# Side-chain substitutions in a minibinder against a bacterial cofactor biosynthesis protein

A tryptophan on a loop was the landmark of this binding site, which also offered valines, prolines, phenylalanines and a scattering of charges. The target was a bacterial dinitrogenase iron-molybdenum cofactor biosynthesis domain-containing protein, and the binder was a helical miniprotein of 71 residues. All structures and binding effects here were computed, and would need experiments to confirm them.

Target sequence: MMKAAFACWQNRIAPVFDVARHVRLVEAANGRIISETDAELPGDSPDEKALHLAGFGVDTLVCGAISRFVQAVIAARGIAVVPFVAGDLRDVMDAWVHEGLDDRAFAMPGCCRWRRGRGRHGRHYRHRAAQTF

Starting binder: SKEEMRRILEEAAKMKGEDTPEERRIARILVDNIAPGIPEANAEGIADWIIEHPELRKEHVKVLLRKLEAQ

Backbone model:
């Protein structure tokens, strides 16, 4: 049984955890989501956020940008932090359950990007477009 | 300074979301004070969101105002 909190805003991973007010609590086992519950966080105190996360019994926090201080406060309670994640909440949750978030597919930032390849030899880049909001 | 930050927070509260150079400057100040030391590309993307989404902007302003008043 794995339990994680996903910081969220309007069905997306919240862009900045330091001001995030909502999490989706997910329990998973055997590659499947067992339960999903929405919960709230205090908006302005790292210690209070960490206390609330600990009270939810999560072993992992998945979030967007996070300051070093807030990340340290959460990690001090034995909660693993997977930071700088972006994307649709459902897509991120499904990836976490099935394949993990080690892949750069959901790595920051949450904005779309395009790249210029080397023009002389054709394209040398690989397009990796993040979803727009 | 505390007074300069208060002025910036007041300007942020009046932001129209038109992504002018001044609005981008203000949004970056909010990000840099909330989440200092994050990579530049992340800070620019978050600034885009603050400019575009009044409710995110409001939360950033509220958090910084509370921190400022607690000093």
């Amino acid at each position: 049984m794995m339990k994680a909190a996903f910081a969220c805003w309007q069905n997306r991973i919240a862009p900045v955890f330091d001001v995030a007010r909502h999490v989706r609590l997910v329990e998973a086992a055997n590659g499947r989501i067992i339960s999903e519950t929405d919960a709230e966080l205090p908006g302005d105190s790292p210690d209070e956020k960490a206390l609330h996360l600990a009270g939810f019994g999560v072993d992992t926090l998945v979030c967007g940008a996070i300051s070093r201080f807030v990340q340290a406060v959460i990690a001090a309670r034995g909660i693993a932090v997977v930071p700088f994640v972006a994307g649709d909440l459902r897509d991120v949750m499904d990836a976490w359950v099935h394949e993990g978030l080690d892949d750069r597919a959901f790595a920051m930032p949450g904005c779309c990007r395009w790249r210029r390849g080397r023009g002389r030899h054709g394209r040398h880049y690989r397009h990796r477009a993040a979803q727009t909001f | 300074s505390k007074e300069e930050m208060r002025r910036i927070l007041e300007e942020a509260a009046k932001m129209k979301g038109e992504d002018t150079p001044e609005e981008r400057r203000i949004a970056r100040i909010l990000v840099d004070n909330i989440a200092p030391g994050i990579p530049e590309a992340n800070a620019e993307g978050i600034a885009d969101w603050i400019i575009e989404h009044p409710e995110l902007r409001k939360e950033h302003v509220k958090v910084l105002l509370r921190k400022l008043e607690a000093q």

Each mutant was made from, and compared with, the best design so far. Residues belong to the binder unless marked as the target's.

## 1. p.Glu59Lys

Glu59, in helix 4, formed a salt bridge with target Arg21. Modelling suggested that lysine might render the binder less potent than the starting design. No reliable pose emerged, but the reversal probably exchanged attraction for repulsion, with Lys62 already near the same arginine. Glutamate stayed.

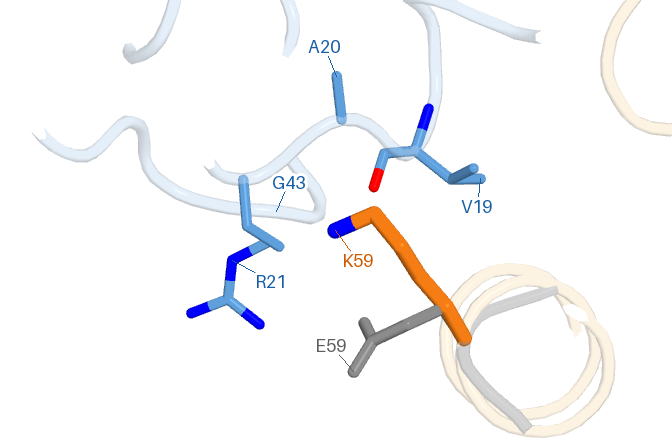
p.Glu59Lys laid onto the earlier pose, with the old side chain gray, the new one orange, and target Val19, Ala20, Arg21 and Gly43 blue. Each close-up shows one of several predicted models, with close polar atoms joined by dashes; the discussion ignores those that don't recur across predictions.

## 2. p.Ile46Glu

Ile46, in helix 3, rested against target Val16. With glutamate there, predicted affinity fell, and the mutant was dropped. Its placement was uncertain, though burying a carboxylate against a nonpolar side chain would probably cost favorable interactions with water.

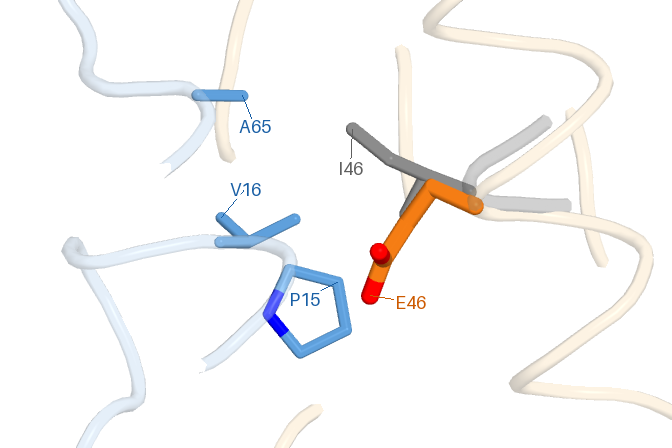
p.Ile46Glu beside target Pro15, Val16 and Ala65.

## 3. p.Ile46Val

The same isoleucine, against target Val16, was shortened by one carbon. This mutant was predicted to associate about as readily as the starting design. Valine still reached target Val16, suggesting that a smaller hydrophobe sufficed, although the bridge from Glu59 to target Arg21 disappeared. Isoleucine was retained.

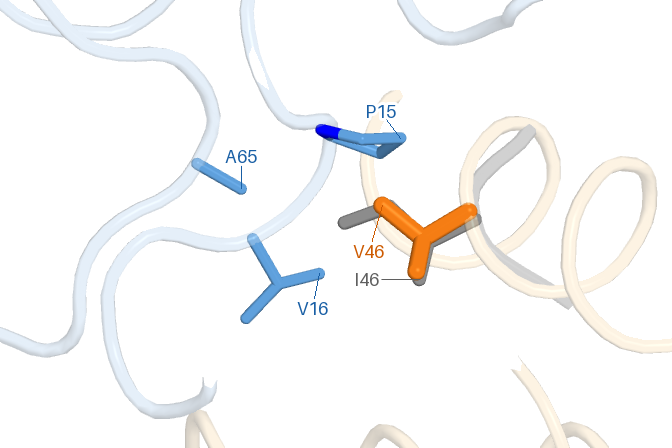
p.Ile46Val beside target Pro15, Val16 and Ala65.

## 4. p.Trp49Arg

Trp49, in helix 3, lay across target Trp9, Arg12, Pro15 and Phe133. The arginine form was predicted to grip less tightly and was set aside. It could not be placed with confidence; plausibly it lacked the indole's broad packing surface and was repelled by target Arg12.

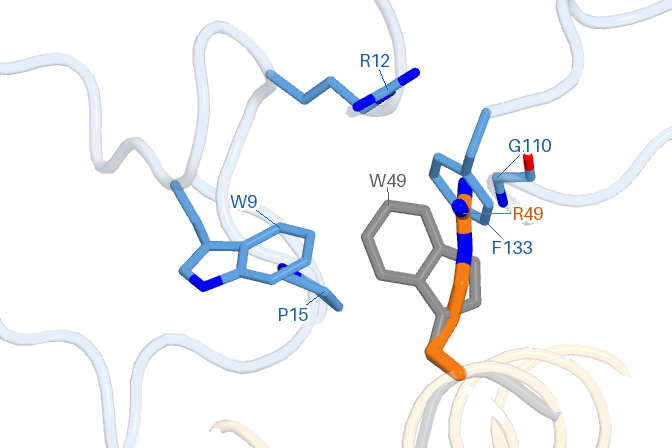
p.Trp49Arg laid onto the earlier pose, among target Trp9, Arg12, Pro15 and Phe133.

## 5. p.His53Asp

His53, in the loop before helix 4, touched target Trp9. The calculation indicated that aspartate might make the binder more potent, and this became the best design so far. Asp53 formed a salt bridge with target Arg12, a likely source of the gain.

The pose also shifted. Ile34 and Ala35 met target Val16, and Ile38 reached target Ala65, while Ile46, Trp49 and Glu59 lost their respective links to target Val16, Phe133 and Arg21.

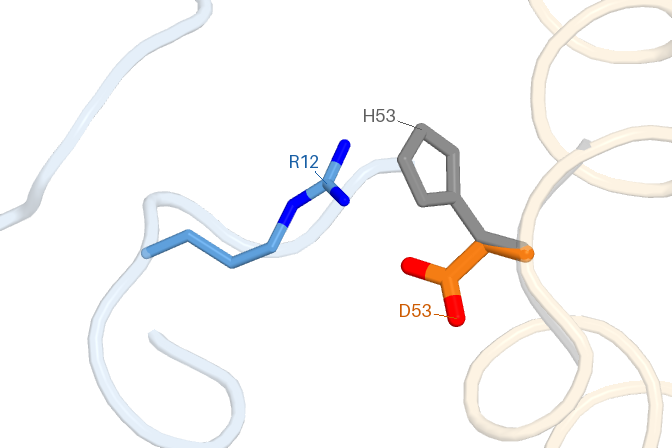
p.His53Asp near target Arg12, with the old binder laid onto the new pose.

## 6. p.Pro39Val

Pro39, in the loop before helix 3, leaned on target Phe84. Valine sent predicted affinity sharply down, so proline stayed. No dependable pose was available, but proline restricts the backbone and may have held this loop in a shape suited to binding.

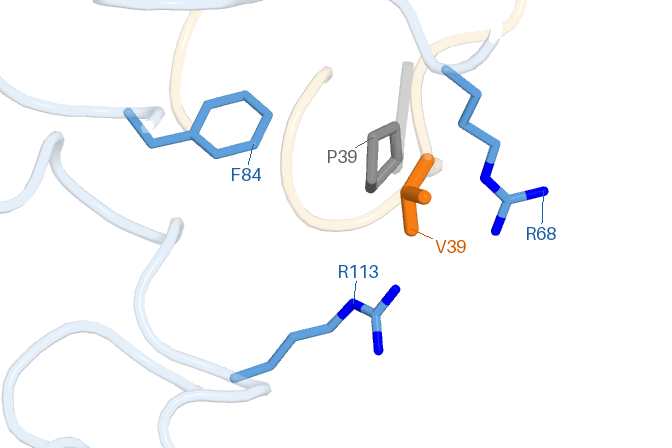
p.Pro39Val with target Arg68, Phe84 and Arg113.

## 7. p.His60Trp

His60, in helix 4, now contacted target Pro15. The tryptophan mutant was expected to associate less readily and was discarded. The larger ring met target Val16 instead, and Ile38 left target Phe84, suggesting that the bulk disturbed packing elsewhere.

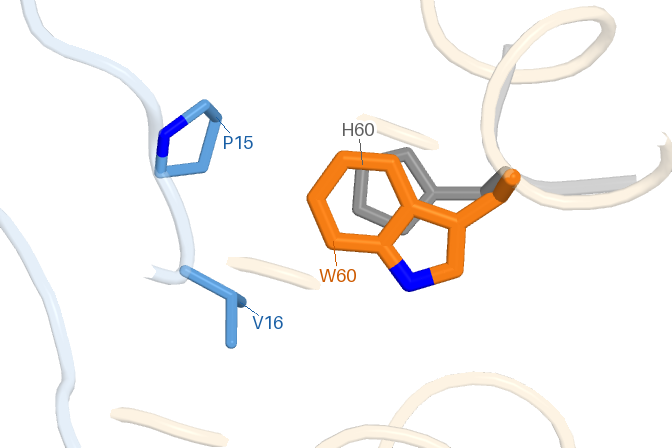
p.His60Trp beside target Pro15 and Val16.

## 8. p.Ile34Phe

Ile34, in helix 2, sat against target Val16 and Val19. The phenylalanine form was predicted to grip far less tightly, and isoleucine remained. The bound arrangement was unresolved, but a rigid aromatic ring may have been too large for the space beside these valines.

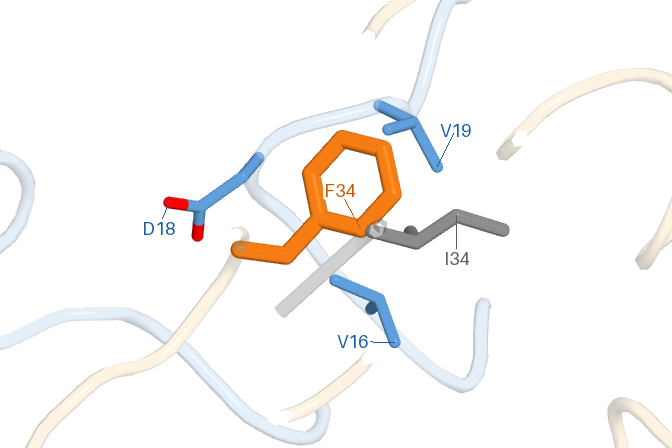
p.Ile34Phe with target Val16, Asp18 and Val19.

## 9. p.Glu55Val

Glu55, near the start of helix 4, only grazed target Trp9 and Gln10. Valine was predicted to render the binder much less potent and was rejected. No trustworthy pose resulted, and such light contacts did not explain the loss. Glutamate generally suits the first turn of a helix better than β-branched valine, which may have mattered.

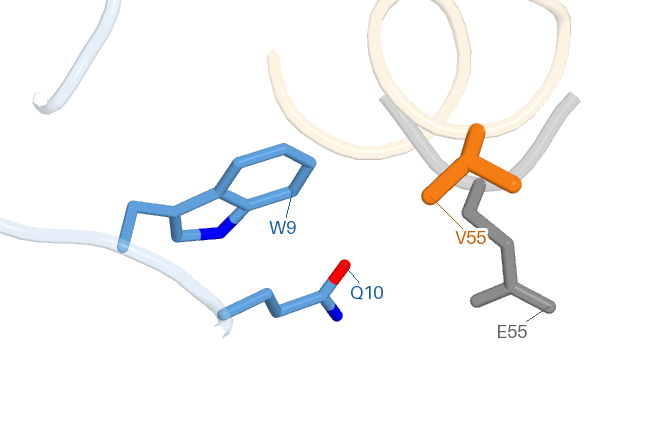
p.Glu55Val beside target Trp9 and Gln10.

## 10. p.Asp48Gly

Asp48, in helix 3, had no persistent contact with the target. Computed affinity declined with glycine, so aspartate was kept. Ile46 regained target Val16, while Ile34 and Ala35 lost it. The effect was probably indirect, since flexible glycine tends to destabilize helices.

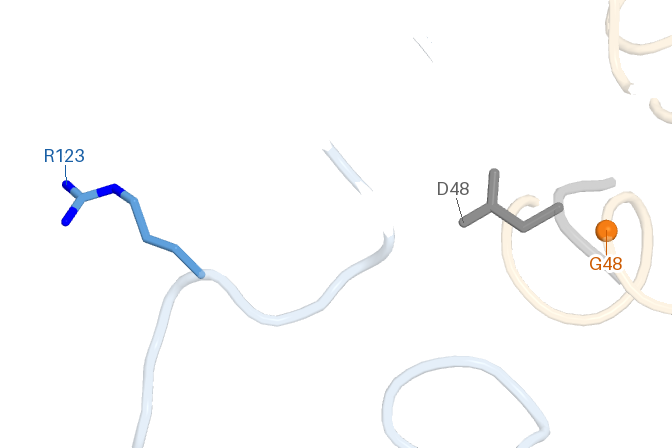
p.Asp48Gly with target Arg123.

## 11. p.Ile38Leu

The loop residue Ile38 touched target Ala65 and Phe84. The leucine mutant was predicted to associate less readily and was not retained. Leucine kept both partners and added target Ile66, and Ile46 regained target Val16. However, Ala35 lost that valine and Pro39 lost target Phe84, so moving the side-chain branch may have unsettled neighboring residues.

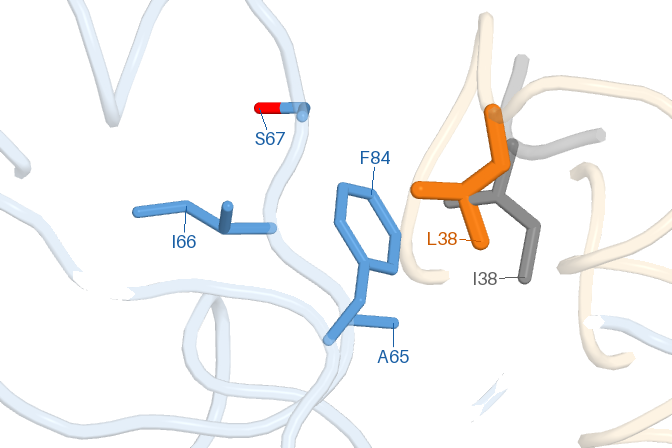
p.Ile38Leu among target Ala65, Ile66, Ser67 and Phe84.

## 12. p.Val63Lys

Val63, in helix 4, made a hydrophobic contact with target Val19. The lysine form had a far weaker predicted grip and was dropped. Lysine still touched that valine and even hydrogen-bonded to its backbone, while Ala35 lost target Val16. The new bond probably could not repay the cost of placing a charge on a nonpolar patch.

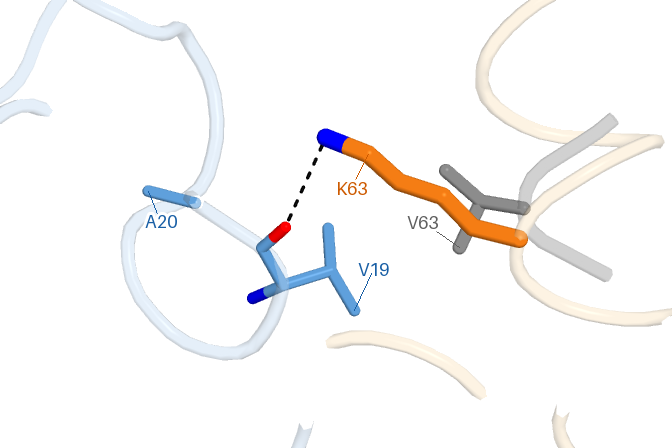
p.Val63Lys beside target Val19 and Ala20.

## 13. p.Gly45Ala

Gly45, in helix 3, scarcely reached target Pro109. Modelling suggested that alanine might make the binder more potent, and it was carried forward alongside Asp53. The new methyl group settled against target Pro109 and Ile46 returned to target Val16, although Asp53 lost its bridge to target Arg12. Alanine probably filled a small gap while steadying the helix.

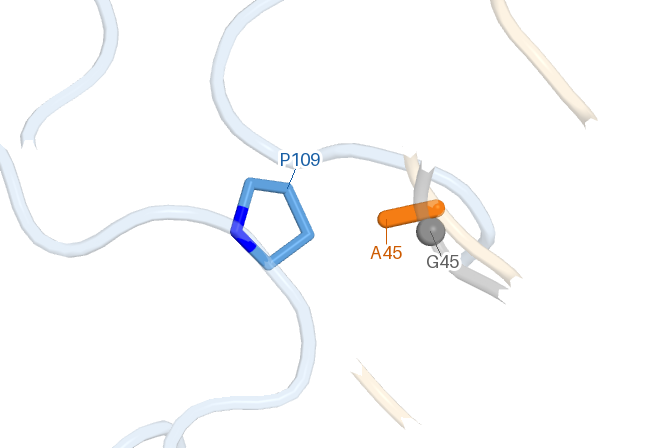
p.Gly45Ala beside target Pro109.

## 14. p.Glu55Asn

By now, Glu55 lay against target Trp9 and hydrogen-bonded to target Gln10. Predicted affinity went down with asparagine, so glutamate stayed. The tryptophan contact survived and Asp53 recovered its bridge to target Arg12, but the hydrogen bond vanished, perhaps because the shorter, neutral side chain could not reach.

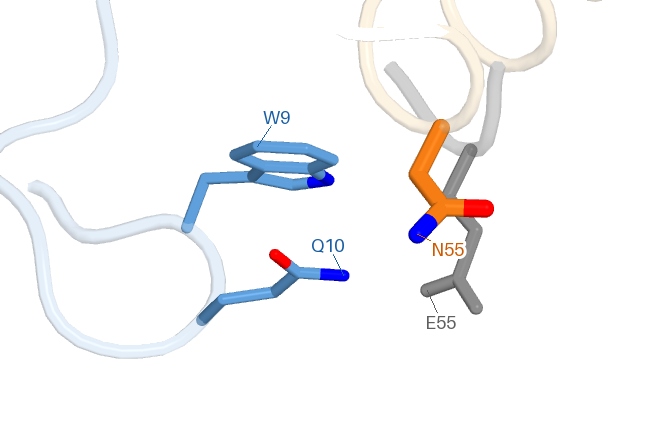
p.Glu55Asn with target Trp9 and Gln10.

## 15. p.Asn42Phe

Asn42, in helix 3, touched target Phe84 and Met108 and hydrogen-bonded to the backbone of target Pro109. The phenylalanine mutant was predicted to associate far less readily and was discarded. The ring kept both packing partners and added target Gly110 and Cys111, while Ile46 reached target Ala65. The hydrogen bond was gone, however, and extra packing apparently could not replace it.

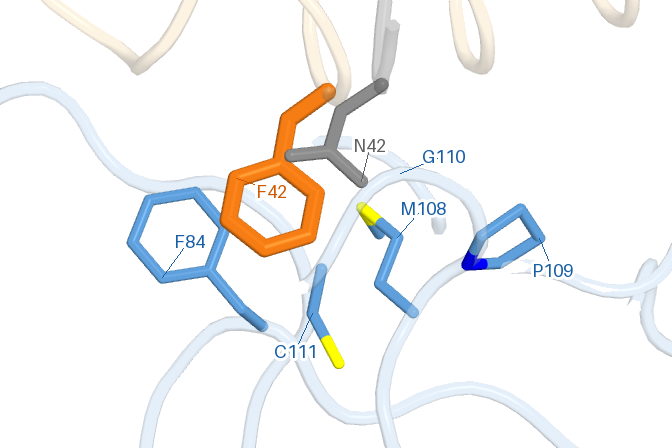
p.Asn42Phe with target Phe84 and Met108 through Cys111.

## 16. p.Glu55Ile

Glu55, still engaging target Trp9 and Gln10, was changed to isoleucine. This form was predicted to grip far less tightly and was rejected. It touched the tryptophan but could not bond to the glutamine, and Ile34 lost target Val16. As with valine, a nonpolar, β-branched side chain seemed especially ill suited to this end of helix 4.

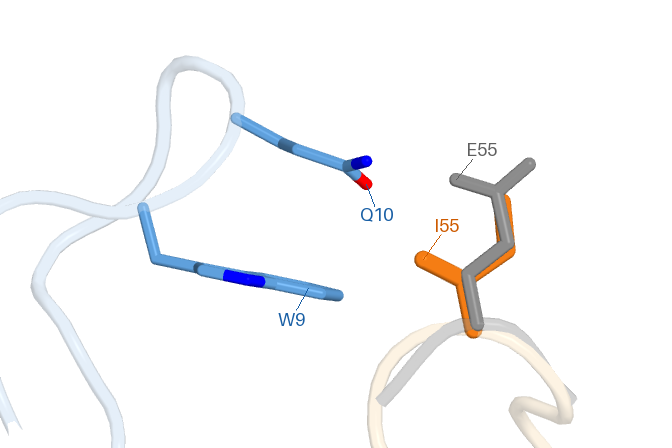
p.Glu55Ile beside target Trp9 and Gln10.

## 17. p.Ala45Leu

Ala45 fitted against target Pro109. Leucine was expected to render the binder much less potent, so alanine remained. Leucine also reached target Met108, and Arg66 gained a salt bridge with target Asp44. Yet Ile34 and Ala41 lost target Val16 and Gly110, respectively, and Asn42 lost its backbone hydrogen bond to target Pro109. The gap apparently had room for little more than a methyl group.

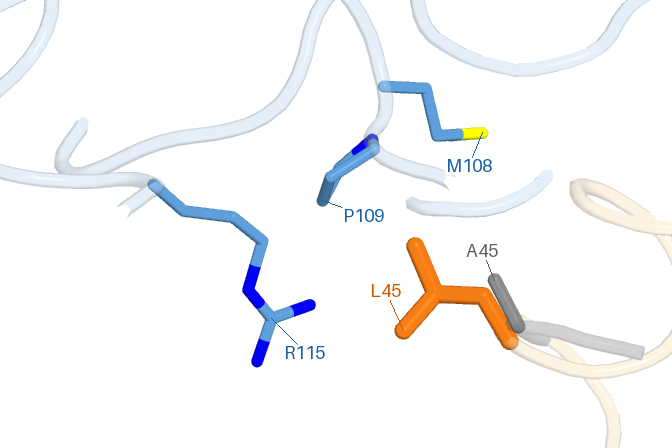
p.Ala45Leu with target Met108, Pro109 and Arg115.

## 18. p.Asn42Thr

Asn42, against target Phe84 and Met108 and bonded to target Pro109, was changed to threonine. Predicted affinity rose, making this the best design so far. Threonine preserved those interactions and added a hydrogen bond between its own backbone and that of target Pro109. Its compact shape may have let the chains approach more closely.

As the pose shifted, Ile34 moved from target Val16 to target Asp18, Asp53 hydrogen-bonded to target Trp9, and Glu59 again bridged to target Arg21. Pro39 lost target Phe84, and Ala41 eased away from target Gly110.

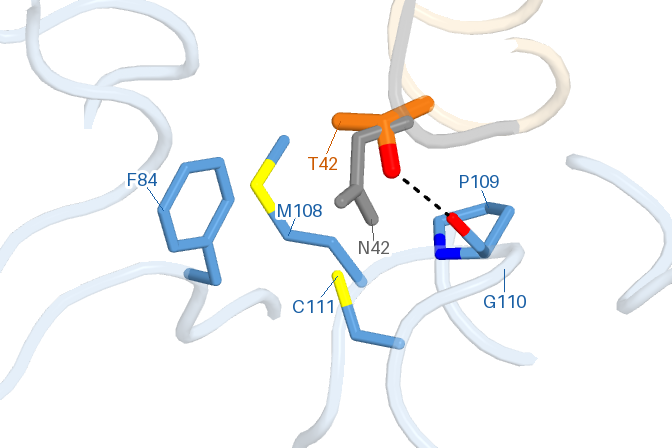
p.Asn42Thr with target Phe84 and Met108 through Cys111.

## 19. p.Ala41Trp

Ala41, in helix 3, only brushed target Pro109 and Gly110. The tryptophan mutant was predicted to associate far less readily and was not kept. The indole spread over target Phe84 and Met108 through Cys111, and the pose moved. Ile38, Pro39 and Trp49 gained target Ala65, Phe84 and Pro109, respectively. However, Ile34 lost target Asp18, Ile38 lost target Phe84, and Thr42 lost its backbone-to-backbone bond. The ring probably wedged the binder out of a better fit.

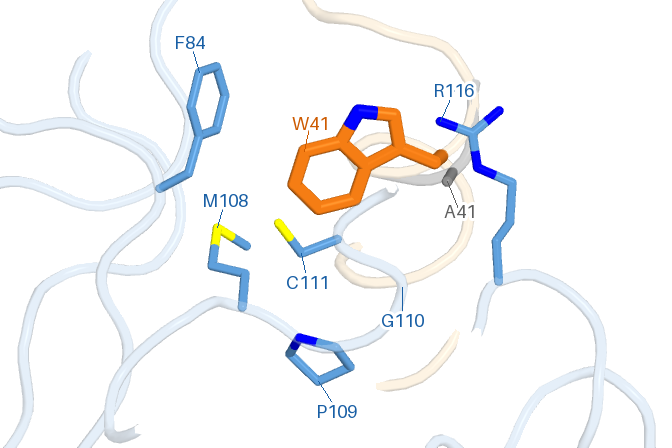
p.Ala41Trp near target Phe84 and Met108 through Cys111, with the old binder laid onto the new pose.

## The resulting design and the target's preferences

The best design overall was mutant 18, p.Asn42Thr/p.Gly45Ala/p.His53Asp. It was predicted to bind far better than the starting design, with a confidently modelled interface.

Final binder: SKEEMRRILEEAAKMKGEDTPEERRIARILVDNIAPGIPEATAEAIADWIIEDPELRKEHVKVLLRKLEAQ

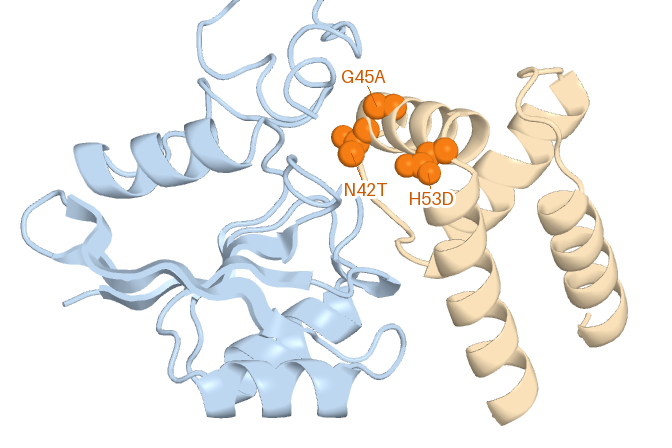
The final complex, with the target pale blue, the binder pale orange, and side chains that differ from the start as orange spheres.

Beside target Pro109, the predictions favored compact side chains: a hydrogen-bonding threonine at binder position 42 and alanine at 45. Against target Val16 and Val19 they favored aliphatic residues, namely Ile34, Val63 and either isoleucine or valine at 46, supported by His60. The loop near target Phe84 did best with Ile38 and Pro39.

Around target Trp9 and Pro15, the predictions favored aromatic Trp49 with acidic Asp53 and Glu55, and they preferred Glu59 opposite target Arg21. Leu56 and Arg66 also contacted the target but were never varied.

The predictions disfavored large side chains at binder positions 41, 42 and 45, added aromatic bulk at 34 and 60, charges at 46 and 63, positive residues at 49 and 59, glycine at 48, and β-branched hydrophobes at 55. Overall, they favored a close fit with hydrogen bonds preserved over simply touching more of the target.